# Designing a minibinder against a putative gamma-glutamylcyclotransferase

The surface this binder covers combines a hydrophobic patch formed by helices, neighboring loops, and a rim of charged side chains. It belongs to a putative gamma-glutamylcyclotransferase from the CS clade. All structures and binding changes described here are computed, not measured.

Target sequence: MTGTAFVYGTLMADEVLRLLIKRVPRTRPAVLPGYTRYKVKGQVFPAIVPSTSECKVEGKVLMDLSDKELEVLDVYESEEYYRATVSPVLDDGSTIKADVYVWKDQYRHMLQLEPWSYEDWFVNHHDAWVSKLTPNGAHPEGHM

Starting binder, 83 residues: MDLSGYSEEERIRIFREEMERLLRELEEADRRGASKKELKRIIARMFRLLRNYKFQAQSPRDYKLFLENFSIVADWLEYVLDQ

In silico complex, binder last:
């Protein structure tokens, strides 16, 4: 059985996927309407919650995931998230059914009110040292 | 865990101490026969620490340490899921 996941944070990084599931699955850029991405208090990673139809989250879909691979991702994302079925919009305008990790409402107090920005994160927390890390195939932060 | 403002040496020390504590907790739980659910919970806490560290990495040493520990935790998860 195969599955599809929409990802919008650390799982966008090929190196993270390679370490977690020992491969990089087929992906496509996508946008998820109806959600807003926020910072988690005390953390530098994001979470999404349902929002109005005008809101959207940019990310990508990971395709052809096995049930075992999805179980790995479930543990990686932790108990504060749940999986929901959604229909992100692909780069050709079509939609695809996918699972996404959504922050549980019971933990909403852990989110900051201001939106999380990938661009702000990249500019403020990324430096030249990361881009020079290893010749051994670790091509880290450039794909986030 | 917010590591902004720490030197490279301090970031590495803090991360190592926290990861080592969690690893010892995981090893002890495994030895005493803890449930798959309990083991997964500890592993999830280790991944949270790794996610926070990756986003705050500022040097080649930070990133190398991240990769090494991420691989260890991912291998532990594979072991737990195969039980």
């Amino acid at each position: 059985m195969t599955g599809t996941a929409f990802v919008y944070g650390t799982l966008m990084a090929d190196e993270v996927l390679r370490l977690l599931i020992k491969r990089v699955p087929r992906t496509r850029p996508a946008v998820l309407p109806g959600y807003t991405r926020y910072k988690v208090k005390g953390q530098v990673f994001p979470a999404i919650v349902p929002s109005t139809s005008e809101c959207k989250v940019e990310g990508k879909v990971l395709m052809d995931l096995s049930d075992k691979e999805l179980e790995v991702l479930d543990v990686y994302e932790s108990e504060e998230y749940y999986r929901a079925t959604v229909s992100p919009v692909l780069d050709d305008g079509s939609t695809i059914k996918a699972d996404v990790y959504v922050w549980k409402d019971q933990y909403r107090h852990m989110l900051q009110l201001e939106p999380w920005s990938y661009e702000d994160w990249f500019v403020n927390h990324h430096d030249a040292w990361v881009s020079k890390l290893t010749p051994n195939g670790a091509h880290p932060e450039g794909h986030m | 865990m917010d590591l902004s403002g720490y030197s490279e040496e301090e970031r590495i020390r803090i991360f190592r101490e926290e990861m080592e504590r969690l690893l010892r907790e995981l090893e002890e739980a495994d030895r005493r026969g803890a449930s798959k659910k309990e083991l997964k919970r500890i592993i999830a806490r280790m991944f949270r620490l790794l996610r926070n560290y990756k986003f705050q990495a500022q040097s080649p040493r930070d990133y190398k340490l991240f990769l090494e520990n991420f691989s260890i935790v991912a291998d532990w998860l594979e072991y737990v899921l195969d039980q």

The binder initially lays its second and third helices across target Leu19, Leu20, Val72, Val75 and Tyr76, with helix 2 also reaching the target loop from Gln43 to Phe45. Each trial mutates the incumbent, the best binder so far.

## Helix 2 and the loop that follows it

Problem 1. Binder Arg48 forms a salt bridge with target Glu80, and binder Asn52 hydrogen-bonds to target Gln43. Estimate whether p.Arg48His + p.Asn52Ile improves, impairs, or maintains predicted binding.

Solution. Likely impairs. The variant cannot be placed reliably on the target. Histidine is shorter and mostly neutral, and isoleucine's side chain cannot hydrogen-bond, so either mutation could break a polar link.

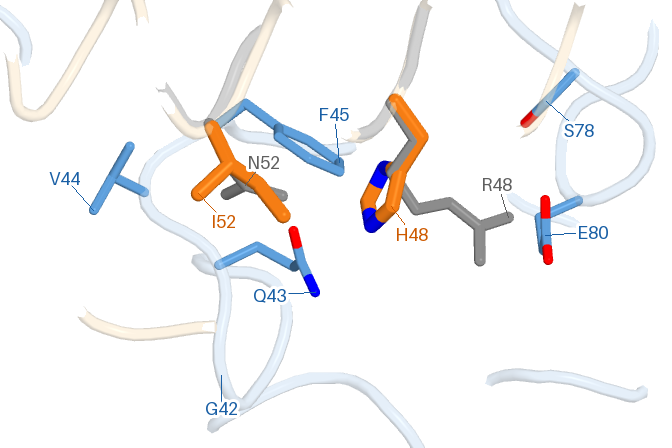
Mutations p.Arg48His + p.Asn52Ile are overlaid on the earlier pose near target Gln43 and Glu80, with old side chains gray, new ones orange and target residues blue. The close-ups each come from a single predicted structure, whose polar contacts are dashed; the text follows the consensus of the predictions, so the two can differ.

Problem 2. Binder Phe47 rests against target Leu20 and Tyr76. Say we introduce p.Phe47Met: gain, loss, or no real change in binding?

Solution. A large predicted loss, with no dependable bound model. Flexible methionine probably fills this hydrophobic patch less well than a flat, rigid ring.

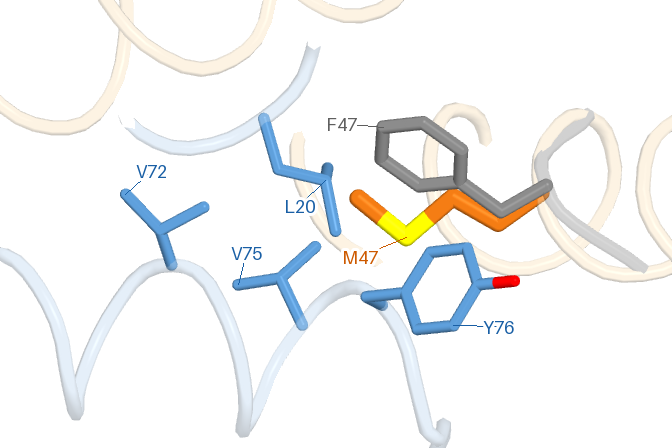
Mutation p.Phe47Met is overlaid on the earlier pose beside target Leu20, Val75 and Tyr76.

Problem 3. Gln58, in the binder's loop, has no lasting contact with the target. Determine whether the p.Gln58Trp variant retains, exceeds, or falls short of the incumbent's binding.

Solution. It is predicted to fall far short, and its placement is uncertain. The contacts do not explain this, though a bulky indole might disturb the turn between the binding helices.

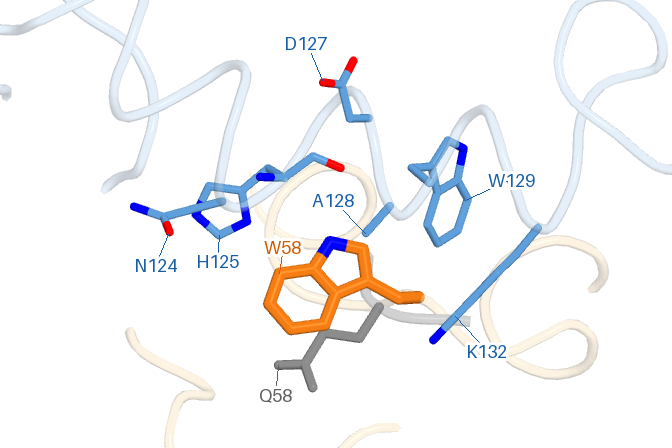
Mutation p.Gln58Trp appears with target His125, Ala128 and Trp129.

Problem 4. Binder Ala44 sits against target Ser78. Identify the impact of p.Ala44Glu on binding strength.

Solution. Predicted strength decreases. The glutamate finds no steady partner, the binder shifts, and its Lys40 and Ile43 leave target Val75. A larger, negative side chain may fit poorly beside the acidic target loop around Ser78.

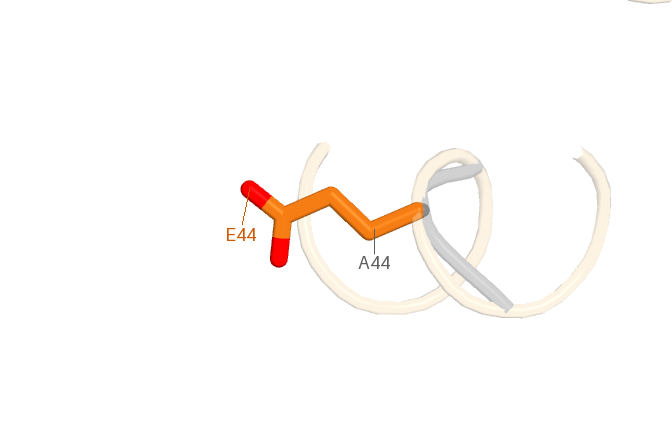
Mutation p.Ala44Glu is shown with the old binder overlaid on the new pose and no target residue near enough to draw.

Problem 5. Binder Asn52 still hydrogen-bonds to target Gln43. Estimate whether p.Asn52Asp improves, impairs, or maintains modelled binding.

Solution. Likely impairs, and no clear binding arrangement emerges. Aspartate keeps the size but adds charge and, like isoleucine, lacks a side-chain hydrogen-bond donor, suggesting that the neutral amide matters.

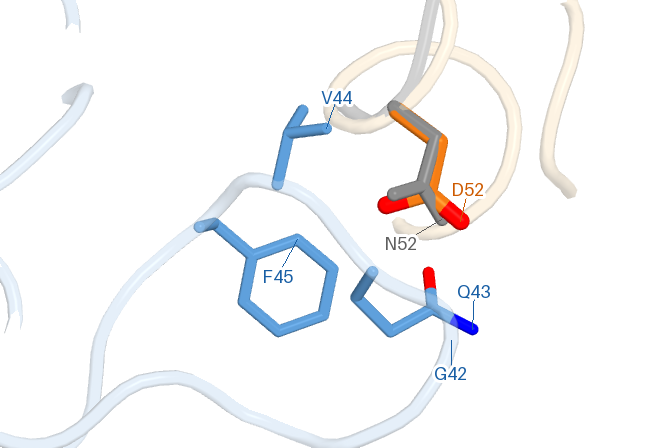
Mutation p.Asn52Asp is overlaid on the earlier pose beside target Gly42 through Phe45.

Problem 6. Binder Phe47 touches target Leu20 and Tyr76, while binder Phe55 touches target Val44. Say we make p.Phe47Leu + p.Phe55Val: gain, loss, or no real change?

Solution. A large loss of predicted binding, without a trustworthy pose. Replacing both rings with smaller side chains plausibly removes too much packing, though their shares cannot be separated here. The starting design remains the incumbent.

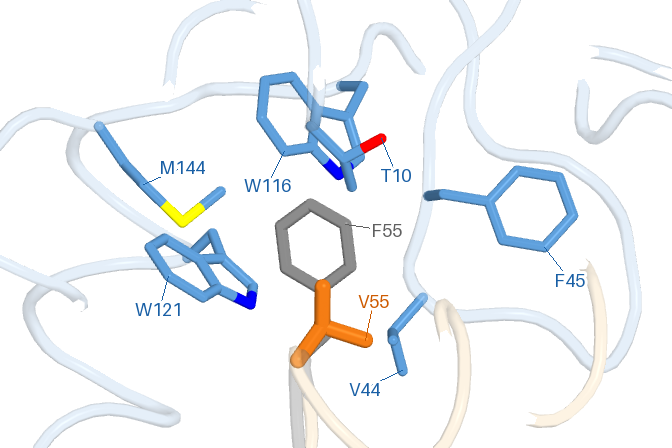
Mutation p.Phe55Val is overlaid on the earlier pose near target Val44, Phe45 and Trp121.

## The two ends of the interface

Problem 7. Lys54, late in binder helix 2, has no steady target partner. Determine whether the p.Lys54Arg variant retains, exceeds, or falls short of the incumbent's binding.

Solution. It exceeds it in the prediction and becomes the incumbent. Arg54 forms a salt bridge with target Glu15 and hydrogen-bonds to the backbone of target His125, probably helped by its longer reach and branched tip. Binder Tyr63 also meets target Val130, although binder Asp75 loses its bridge to target Lys22.

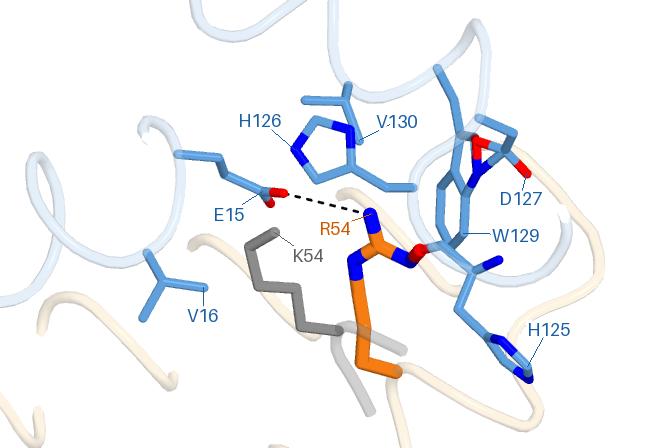
Mutation p.Lys54Arg appears with target Glu15, His125 and Trp129.

Problem 8. Leu81, at the end of binder helix 3, leans on target Glu71. Identify the impact of p.Leu81Trp on binding strength.

Solution. Computed strength is essentially unaffected, so leucine stays. Tryptophan spreads over target Lys68, Glu71, Val72 and Val75, but binder Lys40 and Ile43 lose their hold on that last valine. The gains and losses may cancel.

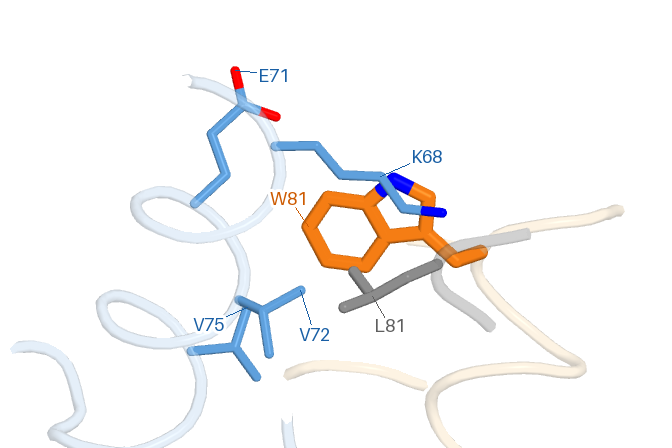
Mutation p.Leu81Trp appears with target Lys68, Glu71, Val72 and Val75.

Problem 9. Binder Arg51 lies against target Phe45 and Tyr76, hydrogen-bonding to the latter's backbone; binder Phe55 touches target Val44 and His125. Estimate whether p.Arg51Lys + p.Phe55Tyr improves, impairs, or maintains predicted binding.

Solution. Likely improves, and both mutations carry forward. Lys51 preserves arginine's contacts, while Tyr55 adds target Thr10 and Trp121 and a backbone hydrogen bond with target His125. That broader contact may help, but neither mutation is tested alone.

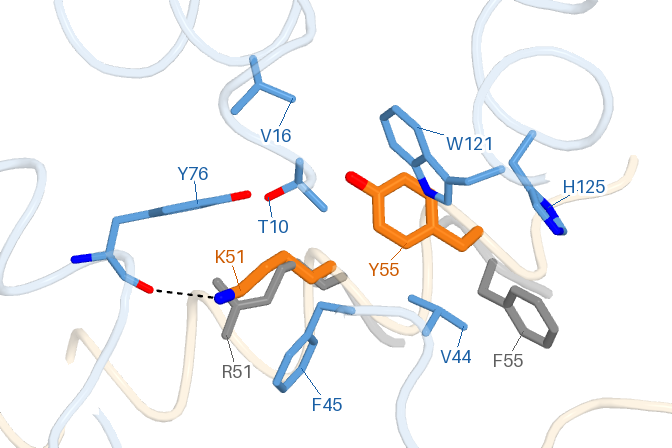
Mutations p.Arg51Lys + p.Phe55Tyr appear with target Phe45, Tyr76, Trp121 and His125.

Problem 10. Arg41 in binder helix 2 makes no consistent target contact, and Leu77 in binder helix 3 meets target Val72 and Val75. Say we introduce p.Arg41Pro + p.Leu77Phe: gain, loss, or no real change?

Solution. A loss of predicted binding. Pro41 gains no partner and Phe77 touches the same valines, while binder Ala44 and Lys51 lose target Ser78 and Phe45, respectively. Proline may distort the helix, or the larger ring may fit awkwardly.

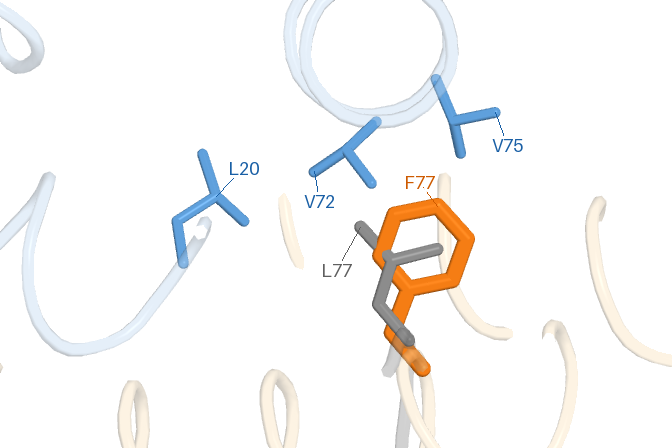
Mutation p.Leu77Phe appears with target Leu20, Val72 and Val75.

Problem 11. Binder Arg54 hydrogen-bonds to the backbone of target His125, and Glu78 in binder helix 3 only grazes target Lys68. Determine whether p.Arg54Tyr + p.Glu78Trp retains, exceeds, or falls short of the incumbent's binding.

Solution. It is predicted to exceed it, and both mutations are kept. Tyr54 meets target Thr10. Trp78 lies against target Ile21, Lys22, Lys68 and Val72 and hydrogen-bonds to the backbone of target Leu20. An indole suits such a site, covering nonpolar groups and lysine stems while donating a hydrogen bond, but the gain belongs to the pair.

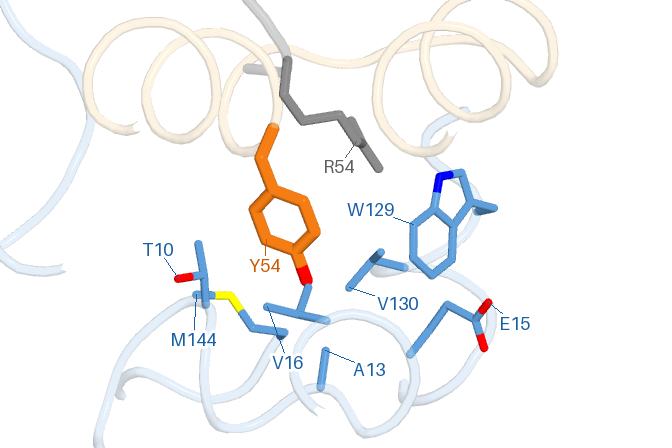
Mutation p.Arg54Tyr appears with target Thr10, Glu15 and Trp129.

## The paired faces of helices 2 and 3

Problem 12. Leu67 in binder helix 3 contacts target Glu15 and Leu19. Identify the impact of p.Leu67Tyr on binding strength.

Solution. Modelled strength is about the same, and the incumbent stands. Tyrosine touches the same residues, so its ring and hydroxyl apparently add little.

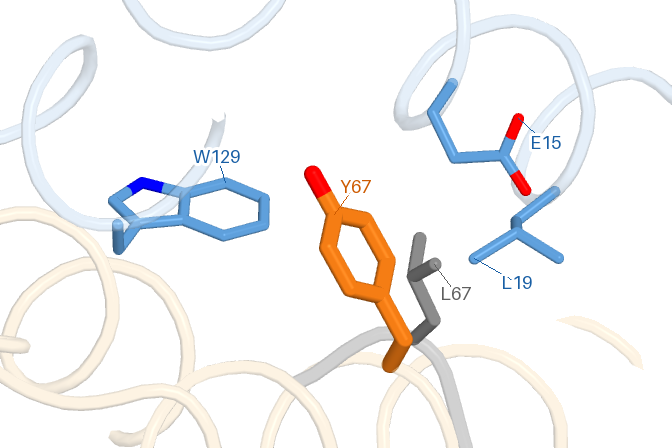
Mutation p.Leu67Tyr appears with target Glu15, Leu19 and Trp129.

Problem 13. Binder Phe47 meets target Leu20 and Tyr76. Binder Tyr55 now nestles among target Gly9, Thr10, Val44, Phe45, Pro46, Trp116 and Trp121, with hydrogen bonds involving Thr10 and Trp121. Estimate whether p.Phe47Leu + p.Tyr55Val improves, impairs, or maintains predicted binding.

Solution. Likely impairs. Leu47 touches target Val75 and Tyr76 but misses Leu20, and Val55 keeps only target Val44 and Trp121. Reduced packing at either position could be responsible.

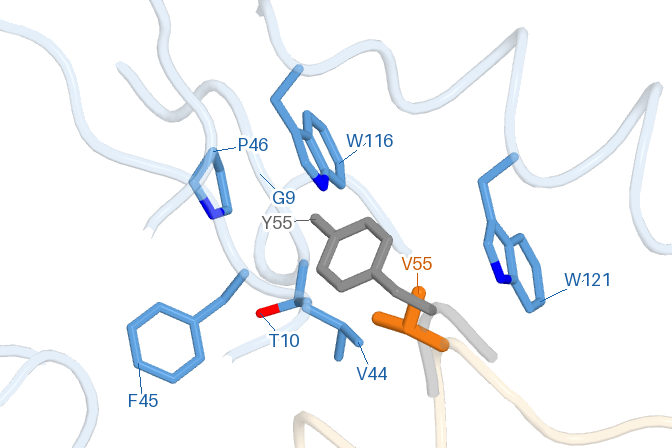
Mutation p.Tyr55Val appears with target Thr10, Val44, Trp116 and Trp121.

Problem 14. Binder Tyr55 starts in that same pocket, between target Thr10, Val44 and Trp121. Say we make p.Tyr55Val alone: gain, loss, or no real change?

Solution. No real change in predicted binding, so tyrosine stays. The binder shifts, Val55 settles against target Gly42, Gln43 and Val44, and binder Ile43 and Phe47 gain target Val75, perhaps compensating. This points to p.Phe47Leu as the liability in the previous trial, at least alongside valine.

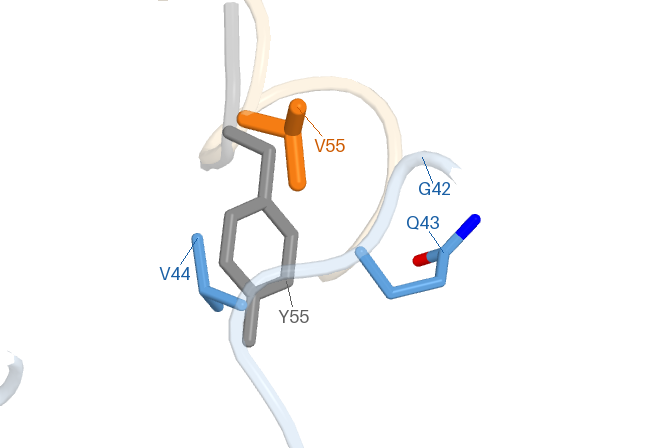
Mutation p.Tyr55Val appears near target Gly42, Gln43 and Val44, with the old binder overlaid on the new pose.

Problem 15. Binder Lys51 touches target Tyr76, hydrogen-bonds to its backbone and forms a salt bridge with target Glu77. Determine whether p.Lys51Val retains, exceeds, or falls short of the incumbent's binding.

Solution. It is expected to retain it, and is not adopted. Valine contacts target Thr10, Phe45 and Tyr76, and binder Arg48 gains a hydrogen bond to target Ser78. These may offset the missing polar links.

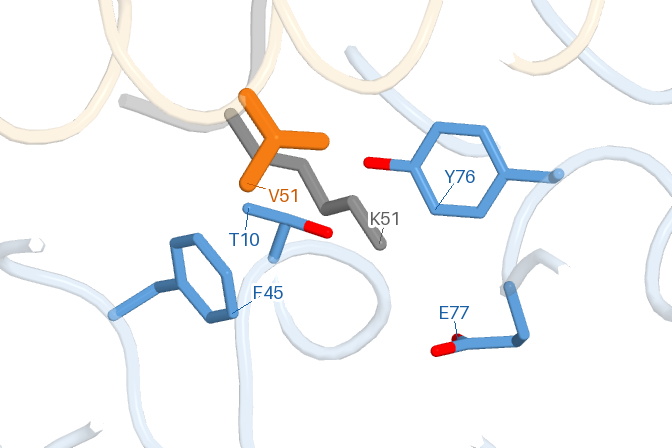
Mutation p.Lys51Val appears with target Thr10, Phe45, Tyr76 and Glu77.

Problem 16. Phe70 in binder helix 3 presses against target Val16, Leu19, Leu20 and Tyr76. Identify the impact of p.Phe70Gln on binding strength.

Solution. Predicted strength increases, giving a new incumbent. Gln70 keeps target Leu19 and hydrogen-bonds to the backbone of target Trp129. The binder moves, bringing its Ile43 and Phe47 onto target Val75 and its Lys51 onto target Trp129, while shedding some contacts with the target's Gly42 to Phe45 loop. The slimmer, polar side chain may allow a better overall seating.

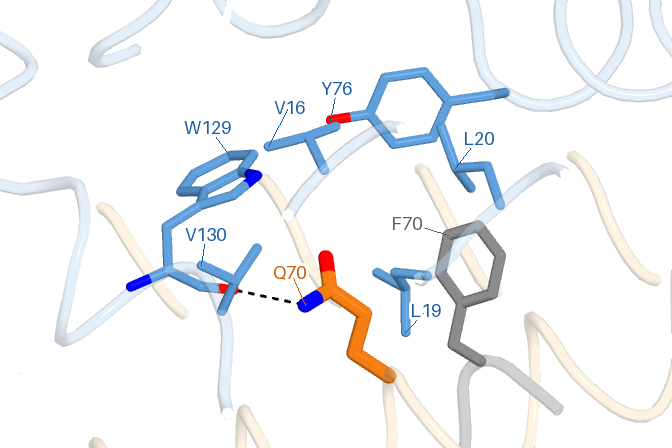
Mutation p.Phe70Gln appears with target Leu19, Leu20, Tyr76 and Trp129.

Problem 17. Binder Tyr54 now contacts target Val44, His125, Ala128 and Trp129, and hydrogen-bonds to that histidine. Estimate whether p.Tyr54Leu improves, impairs, or maintains computed binding.

Solution. Likely impairs. The binder repositions, Leu54 touches only target Thr10, and binder Lys51 loses target Phe45 and Trp129. The site seems to prefer a long side chain with a flat group and hydrogen-bonding ability, as tyrosine and arginine both offer.

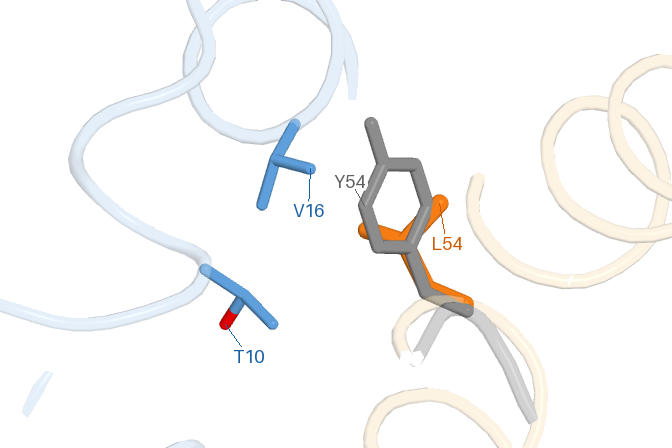
Mutation p.Tyr54Leu appears near target Thr10 and Val16, with the old binder overlaid on the new pose.

## The whole interface

The best design comes from trial 16 and is predicted to bind far better than the start, from which it differs by p.Arg51Lys + p.Lys54Tyr + p.Phe55Tyr + p.Phe70Gln + p.Glu78Trp.

Final binder: MDLSGYSEEERIRIFREEMERLLRELEEADRRGASKKELKRIIARMFRLLKNYYYQAQSPRDYKLFLENQSIVADWLWYVLDQ

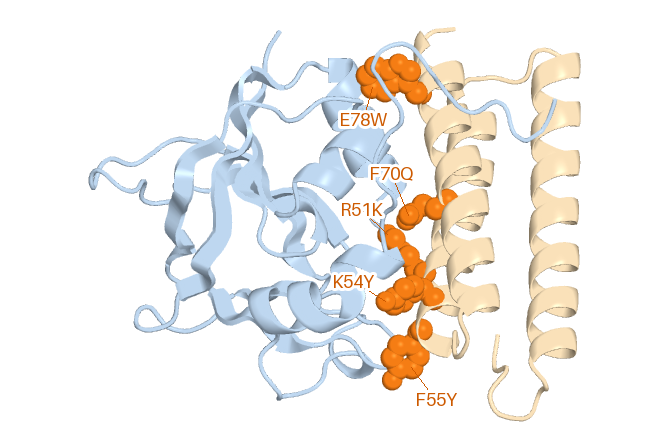
The final complex shows the target in pale blue and the binder in pale orange, with side chains that differ from the start as orange spheres.

The predictions favor a hydrophobic center, with binder Phe47 on target Leu20, Val75 and Tyr76, flanked by binder Ile43 and Leu77. Around it they favor side chains that can hydrogen-bond: binder Asn52 to target Gln43, binder Tyr54 to target His125, and binder Gln70 to the backbone of target Trp129. Binder Trp78, adopted together with Tyr54, covers the target surface between Ile21 and Val72. At the rim, binder Lys40, Arg48, Asp75 and Asp82 pair with target Glu71, Glu80, Lys22 and Lys68, respectively.

Binder positions 51 and 55 each tolerate valine, and larger rings at 67 or 81 bring no predicted benefit. The models disfavor aliphatic replacements for binder Phe47, leucine at 54, acids at 44 or 52, tryptophan at 58, and proline at 41 combined with phenylalanine at 77.